Mutating a minibinder against an Acp29AB-like protein

The starting design is a three-helix minibinder, modelled against an accessory gland protein, Acp29AB-like, from the montium subgroup. Its first two helices meet the target's N-terminal helix and a nearby aromatic patch, while the third lies along a target loop. Every structure and binding effect here comes from computation, with no experiment behind it.

Target: MLQRGLIFTIISCLLASGLAQENEASASLSSSPEHIKKQIPSSFEQIGSRFFYISRFARKNWFAAADTCRQIGGQLATIQSDEELAAISPHLKRESYWIDMNDLVANGKYVSWSTGKAATYFKWHPNQSEAKLNNEHCVDLFQAEMFYGSCFNKNLFICEAIEEN

Starting design: MLTEKEKEKEIKKLAKVLLEISKIAAKLDEEEEKEGNELLEKLRKKHKALAKKAGEDDWEAARRLFQAANKVYDASQ

The predicted pose of the binder on its target:
């Protein structure tokens, strides 16, 4: 309770400062570091042509899920096709799973956090668009269909391994 | 209009705020989740204003924000 107010006050001050007054040393965002080719972590399993980690027990909000995926050497999963969804679905419980889709920047315009690029594959539950609430900006998968939800809801989640070219 | 360097400077500030929200998200209880959503909405409004000032459409604005956040995150590891 007490720590809550302090944390949000600090973040609100950072927002005010960051937009109006922040003067930072010119750290050019460096080019992506060239990664040494990494093995796919053993926690990931091959499903179709790609590797995924499917959480089984811990429920996390969308931000914590994304962070967990990064900590285990992957990223929150992007579902790319009907074929991939069908390959993943038998591995899921009848529960909601966070995936890498959000419209946090602009309502109705879904992007991946991992790439910043527009989502190209959708499988919305038929009535989902008519039920969207103002604070629902993250997407979960339930029984092979996509749903909007508050990014702070606690769900299971799906990570994908980072692929090399 | 803003230069690319000015755009990158301003988006980096917002990306840092997004990452701070992300860091505290795992520790929030239900009452703090409401405040988290309110803070996200403030971030969304400031980001939309920046995108308008930078002359960017919603897709480019989203791309810049998340790619900047990923770069900031990577630099912090």
């Amino acid at each position: 309770m007490l720590q809550r107010g302090l944390i949000f006050t600090i973040i609100s001050c950072l927002l005010a400062s960051g937009l109006a007054q922040e003067n930072e040393a010119s750290a050019s965002l460096s080019s992506s570091p060239e990664h040494i080719k990494k093995q796919i972590p053993s926690s990931f399993e091959q499903i179709g042509s790609r590797f995924f980690y499917i959480s089984r027990f811990a429920r996390k909000n969308w931000f914590a899920a994304a962070d967990t995926c990064r900590q285990i050497g992957g990223q929150l999963a992007t579902i790319q096709s009907d074929e991939e969804l069908a390959a993943i679905s038998p591995h899921l419980k009848r529960e909601s799973y966070w995936i890498d889709m959000n419209d946090l920047v602009a309502n109705g315009k879904y992007v991946s956090w991992s790439t910043g690029k527009a989502a190209t594959y959708f499988k919305w539950h038929p009535n989902q668009s008519e039920a969207k609430l103002n604070n629902e900006h993250c997407v979960d998968l339930f029984q092979a269909e996509m749903f909007y939800g508050s990014c702070f809801n606690k769900n299971l989640f799906i990570c994908e391994a980072i692929e090399e070219n | 209009m803003l230069t690319e360097k000015e755009k990158e400077k301003e988006i980096k500030k917002l990306a840092k705020v997004l990452l701070e929200i992300s860091k505290i998200a795992a520790k929030l209880d239900e009452e703090e989740e409401k405040e988290g959503n309110e803070l996200l909405e403030k971030l969304r409004k400031k980001h939309k204003a920046l995108a308008k000032k930078a002359g960017e459409d919603d897709w480019e604005a989203a791309r810049r924000l998340f790619q900047a956040a990923n770069k900031v995150y990577d630099a912090s590891q």

Binder Ala25 sits against target Phe63 and Phe152, binder Arg44 hydrogen bonds to the loop around target Leu104, and binder Phe66 rests on target Asn102, Val111 and Trp113. Each candidate is made from the current lead and compared with it, beginning with this design.

Candidate A25F behaves in the model as a greatly improved binder. The helix 1 residue keeps its backbone hydrogen bond to target Asn61 and still meets Phe63 and Phe152. A phenyl ring probably fills this aromatic patch better than a methyl group does. A25F becomes the current lead.

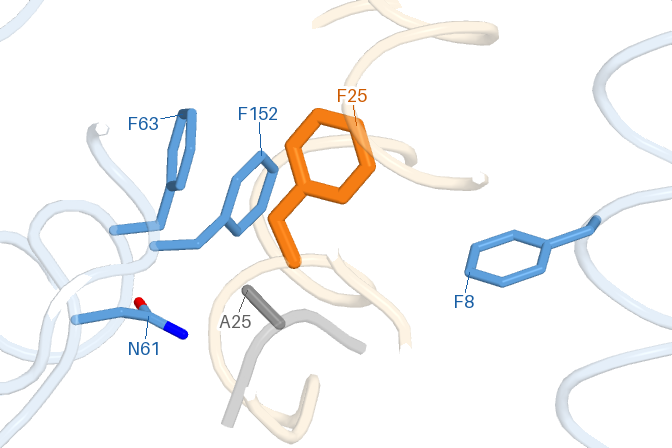
A25F is shown with target Phe8, Asn61, Phe63 and Phe152, with the old side chain gray, the new one orange and target residues blue. Here and below, any dashes link polar atoms that lie close in one sampled model; a bond that most other predictions lack is treated as absent in the text.

Modelling suggests that, upon L19S, the binder loses much of its affinity. Leu19, in helix 1, only grazes target Arg70, and serine finds no lasting partner. The pose shifts and binder Ile24 leaves target Phe8, but the slight original contact doesn't explain so large an effect.

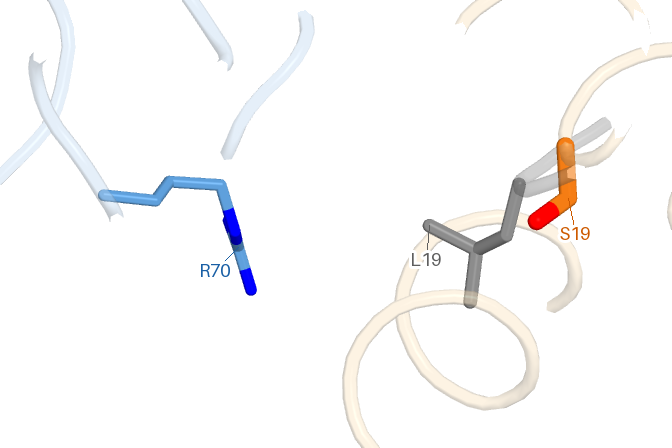
L19S is shown with target Arg70.

I'd call V17E with R44K a heavy loser for predicted binding. No reliable pose emerges. In the lead, Val17 in helix 1 touches target Leu15, while Arg44 in helix 2 hydrogen bonds to target Asn107 and the Leu104 backbone. A charge beside leucine could hurt, as could lysine's more limited hydrogen bonding, and the pair doesn't separate the two.

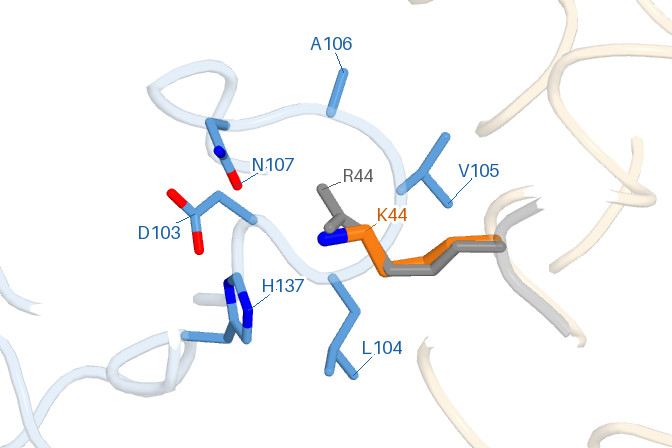
R44K is laid onto the earlier pose, by target residues Asp103 to Asn107 and His137.

Predicted binding after L65Q is sharply reduced. Leu65, in helix 3, hardly reaches target Val105, yet with glutamine the model cannot place the binder with confidence. Perhaps the leucine supports the binder's own fold, though its target contacts can't tell us.

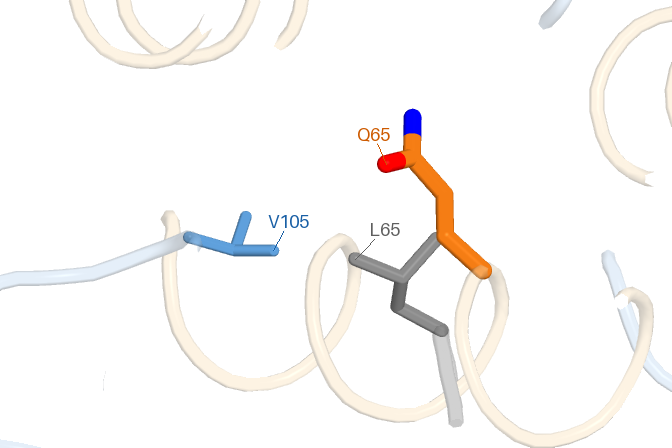
L65Q is shown with target Val105.

With N37S in place, the target is expected to be engaged less well than by the current lead. Both side chains touch target Phe152 from helix 2, but binder Leu28 loses that ring and binder Glu33 loses its hydrogen bond to target Ser150. Serine may be too small to support this edge of the interface.

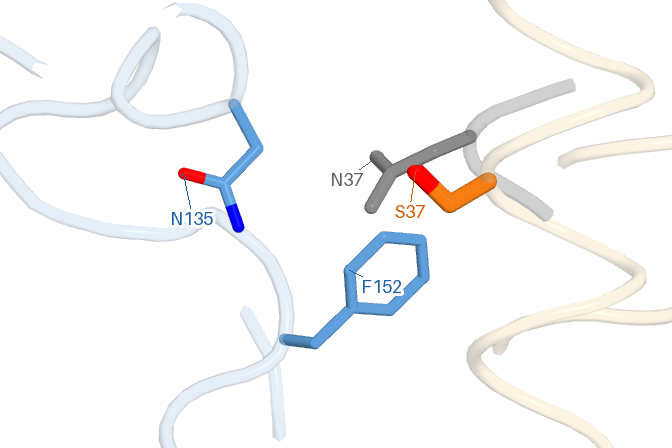
N37S is shown with target Asn135 and Phe152.

Candidate E56M is modelled as an improved binder. Neither side chain at this loop position keeps contact with the target. Binder Arg44 regains a hydrogen bond to the target's Asp103 backbone while helix 1 sheds some packing, so the contacts offer no clear explanation. E56M joins A25F in the current lead.

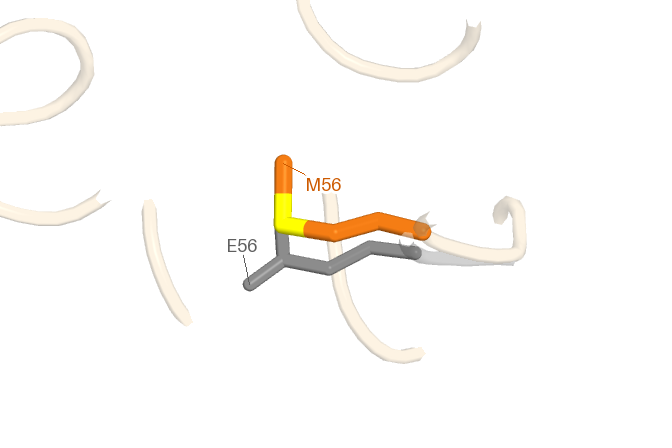
E56M is shown with no target residue close enough to draw.

The model suggests that, upon N37V, the binder retains its affinity. Valine keeps the contact with target Phe152 and also reaches Asn135. Asparagine's amide seems dispensable when enough bulk remains, but the lead stays as it is.

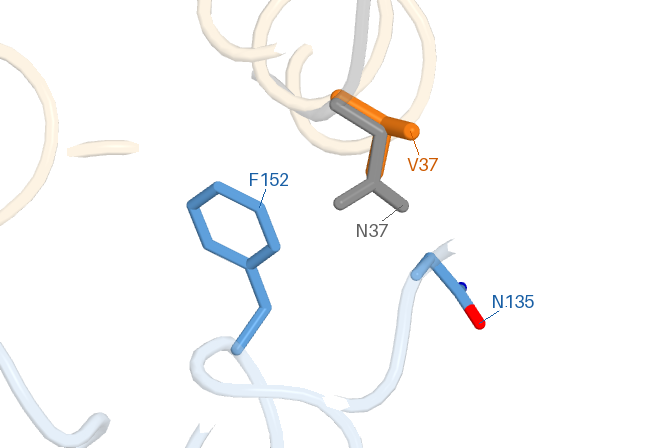
N37V is shown with target Asn135 and Phe152.

I'd call A26W a loser for predicted binding. Ala26, in helix 1, nestles against target Phe63 and Ala64. Tryptophan gives up both and merely brushes Lys154 as the pose shifts, which suggests there is no room for its rings.

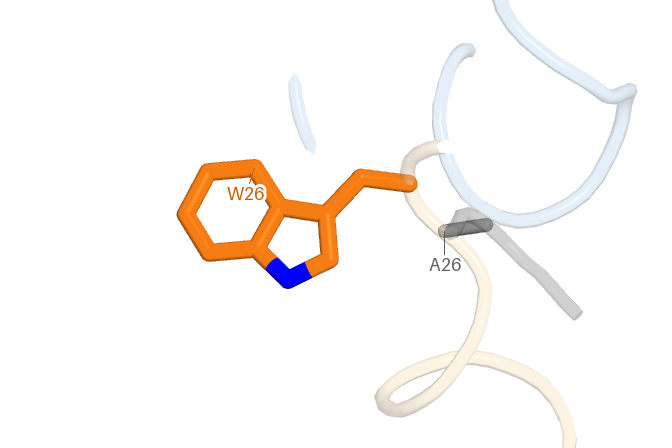
A26W is shown with no target residue close enough to draw.

Computed binding after L19P with F66L is essentially unchanged. Proline has no stable target contact. Leu66, in helix 3, keeps target Trp113 and Gly116 but lets go of Asn102, Val105 and Val111. Tolerance of proline, usually awkward in a helix, argues against a strict need for Leu19, although the two effects could offset each other. Neither mutation is kept.

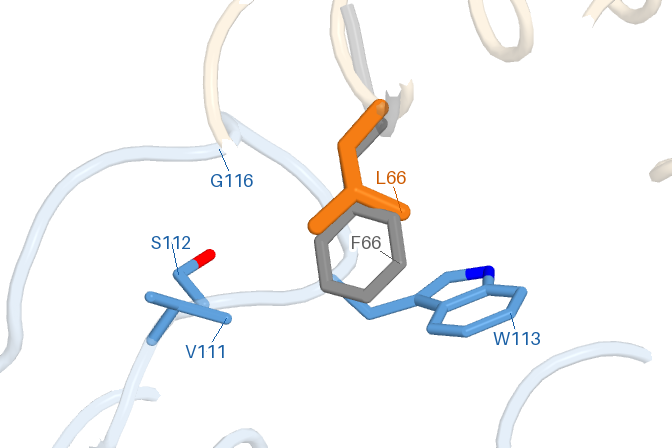
F66L is shown with target Val111, Ser112, Trp113 and Gly116.

With N37Q in place, the model engages the target about as well as before. Glutamine stays on target Phe152 and adds a hydrogen bond to Ser150, while binder Arg44 loses its bond to the target's Asp103 backbone. An extra hydrogen bond need not bring a net gain, and the lead is unchanged.

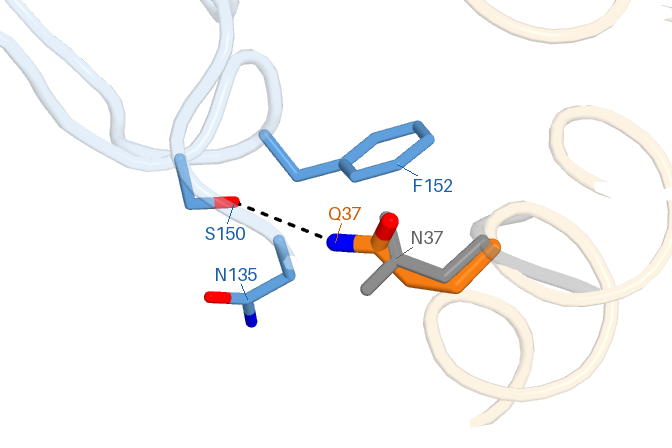
N37Q is shown with target Asn135, Ser150 and Phe152.

Candidate L18K comes out of the model as a badly compromised binder. Leu18, in helix 1, lies against target Trp113, which lysine scarcely touches. The likely cost is trading a snug hydrophobic contact for a charge that prefers water.

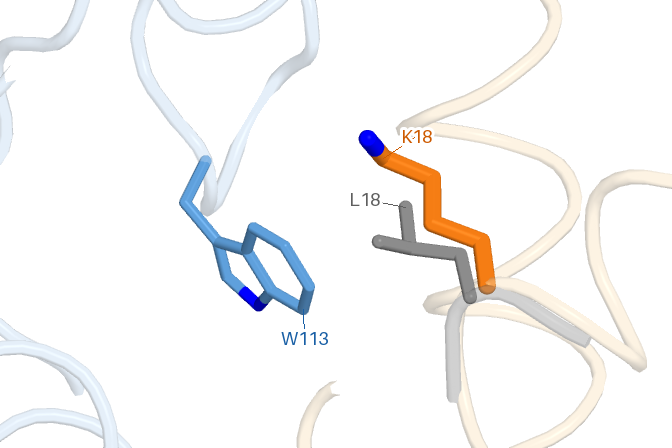
L18K is shown with target Trp113.

Modelling suggests that, upon A26Y, affinity falls steeply. Tyrosine holds on to target Ala64 but loses Phe63, and binder Leu28 comes off target Phe152. As with tryptophan, a large ring seems to crowd a spot that suits alanine.

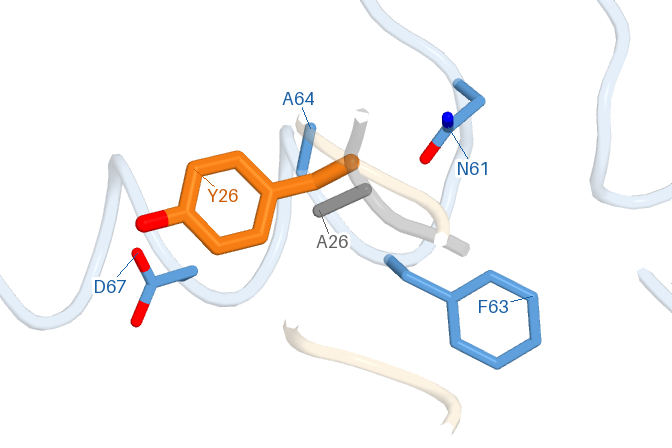
A26Y is shown with target Asn61, Phe63, Ala64 and Asp67.

I'd call F66A a major loser for predicted binding. Alanine still touches target Val111 and Gly116, but no longer Asn102, Val105 or Trp113. The leucine tried earlier kept Trp113, so this site probably needs hydrophobic bulk, if not necessarily a ring.

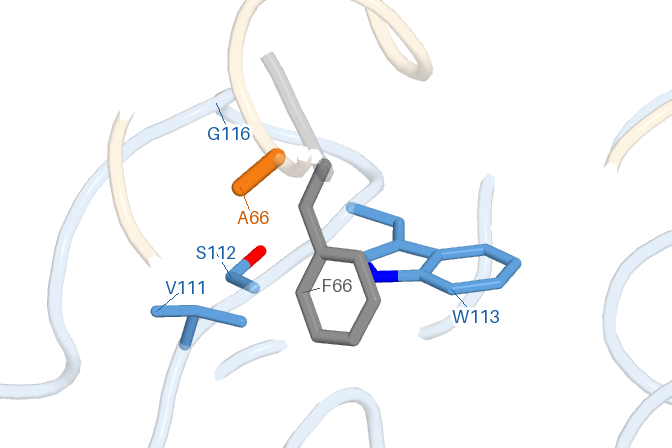
F66A is shown with target Val111, Ser112, Trp113 and Gly116.

Modelled binding after E41I with R44L is greatly reduced. Position 41, in helix 2, stays clear of the target either way. Leu44 rests on target Leu104 and Val105 but cannot make arginine's hydrogen bonds to Asn107 and the Asp103 and Leu104 backbones. Those bonds are the natural suspect, though Arg44 is never mutated alone.

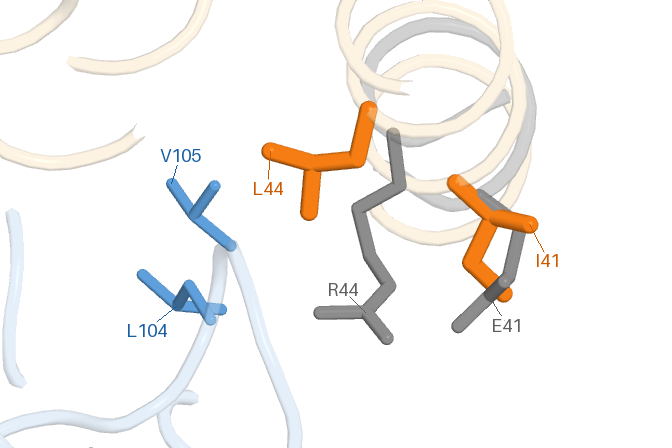
R44L and E41I are shown with target Leu104 and Val105.

With F25Y in place, the target is predicted to be engaged far worse than by the current lead. Tyrosine keeps the same target partners, Asn61, Phe63 and Phe152, though neighboring binder Ala26 loses Phe63. The added hydroxyl may be hard to accommodate in a close, nonpolar site.

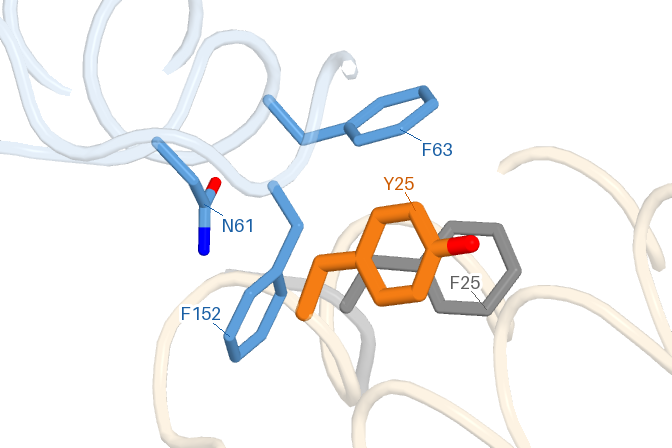
F25Y is shown with target Asn61, Phe63 and Phe152.

Candidate L40E behaves computationally as a severely compromised binder. Leu40, in helix 2, sits against target Leu104, and the glutamate version has no dependable pose. Burying a negative charge on this hydrophobic surface would plausibly be costly.

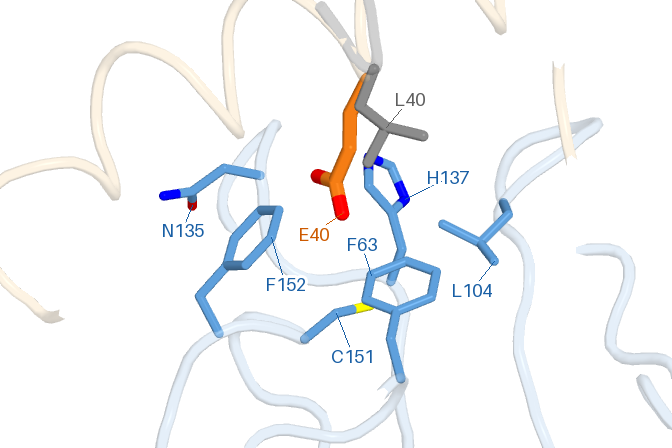
L40E is laid onto the earlier pose, with target Phe63, Leu104, His137 and Phe152.

The model suggests that, upon S22M with F66Y, the binder gains affinity. Ser22, in helix 1, touches only target Trp113, whereas methionine also reaches Trp62 and Phe63, its flexible, nonpolar chain suiting those rings. Tyr66 keeps phenylalanine's contacts, adds target Ser112 and hydrogen bonds to Asn102. Either mutation could drive the gain, and both enter the current lead.

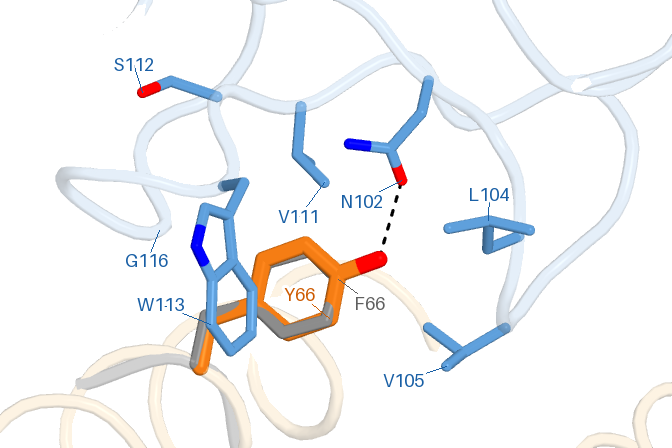
F66Y is shown with target Asn102, Val105, Val111, Ser112, Trp113 and Gly116.

I'd call W59F neutral for predicted binding. From helix 3, phenylalanine covers the same target residues as tryptophan, namely Lys109, Val111 and Ala118. The smaller ring appears sufficient, but it is not carried forward.

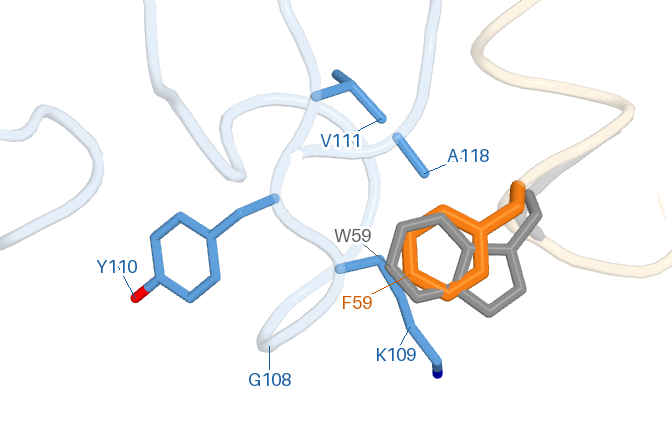
W59F is shown with target Lys109, Val111 and Ala118.

The best design overall carries S22M, A25F, E56M and F66Y. It has a confidently modelled interface and is predicted to bind far better than the start.

Final design: MLTEKEKEKEIKKLAKVLLEIMKIFAKLDEEEEKEGNELLEKLRKKHKALAKKAGMDDWEAARRLYQAANKVYDASQ

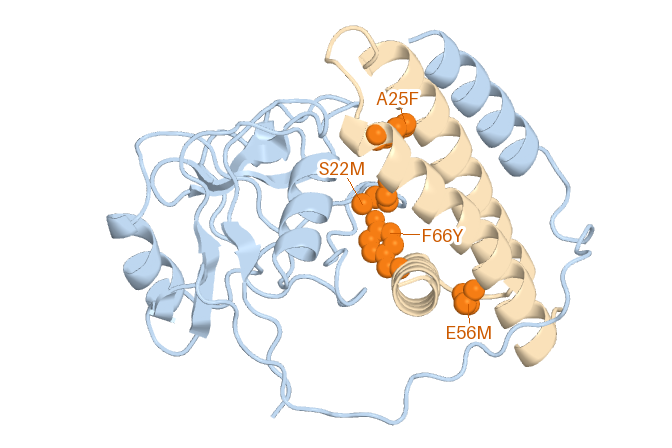
The final complex has the target in pale blue, the binder in pale orange and the changed side chains as orange spheres.

For this target, the predictions favor hydrophobic packing on Phe63, Phe152 and Trp113, supported by hydrogen bonds to the loop around Leu104. On the binder, they favor phenylalanine at position 25, a small residue at 26, and leucines at 18, 40 and 65. Position 66 appears to need bulk, and tyrosine does well there when paired with Met22. Arg44 looks worth keeping, though the evidence comes from double mutations. Methionine at 56 helps for reasons that remain unclear. There is latitude at 37, which takes asparagine, valine or glutamine, and at 59, which takes tryptophan or phenylalanine.

The predictions argue against charges at binder positions 18 and 40, tyrosine at 25, large rings at 26, alanine at 66, serine at 19 or 37, and glutamine at 65. Even a residue that hardly meets the target can matter.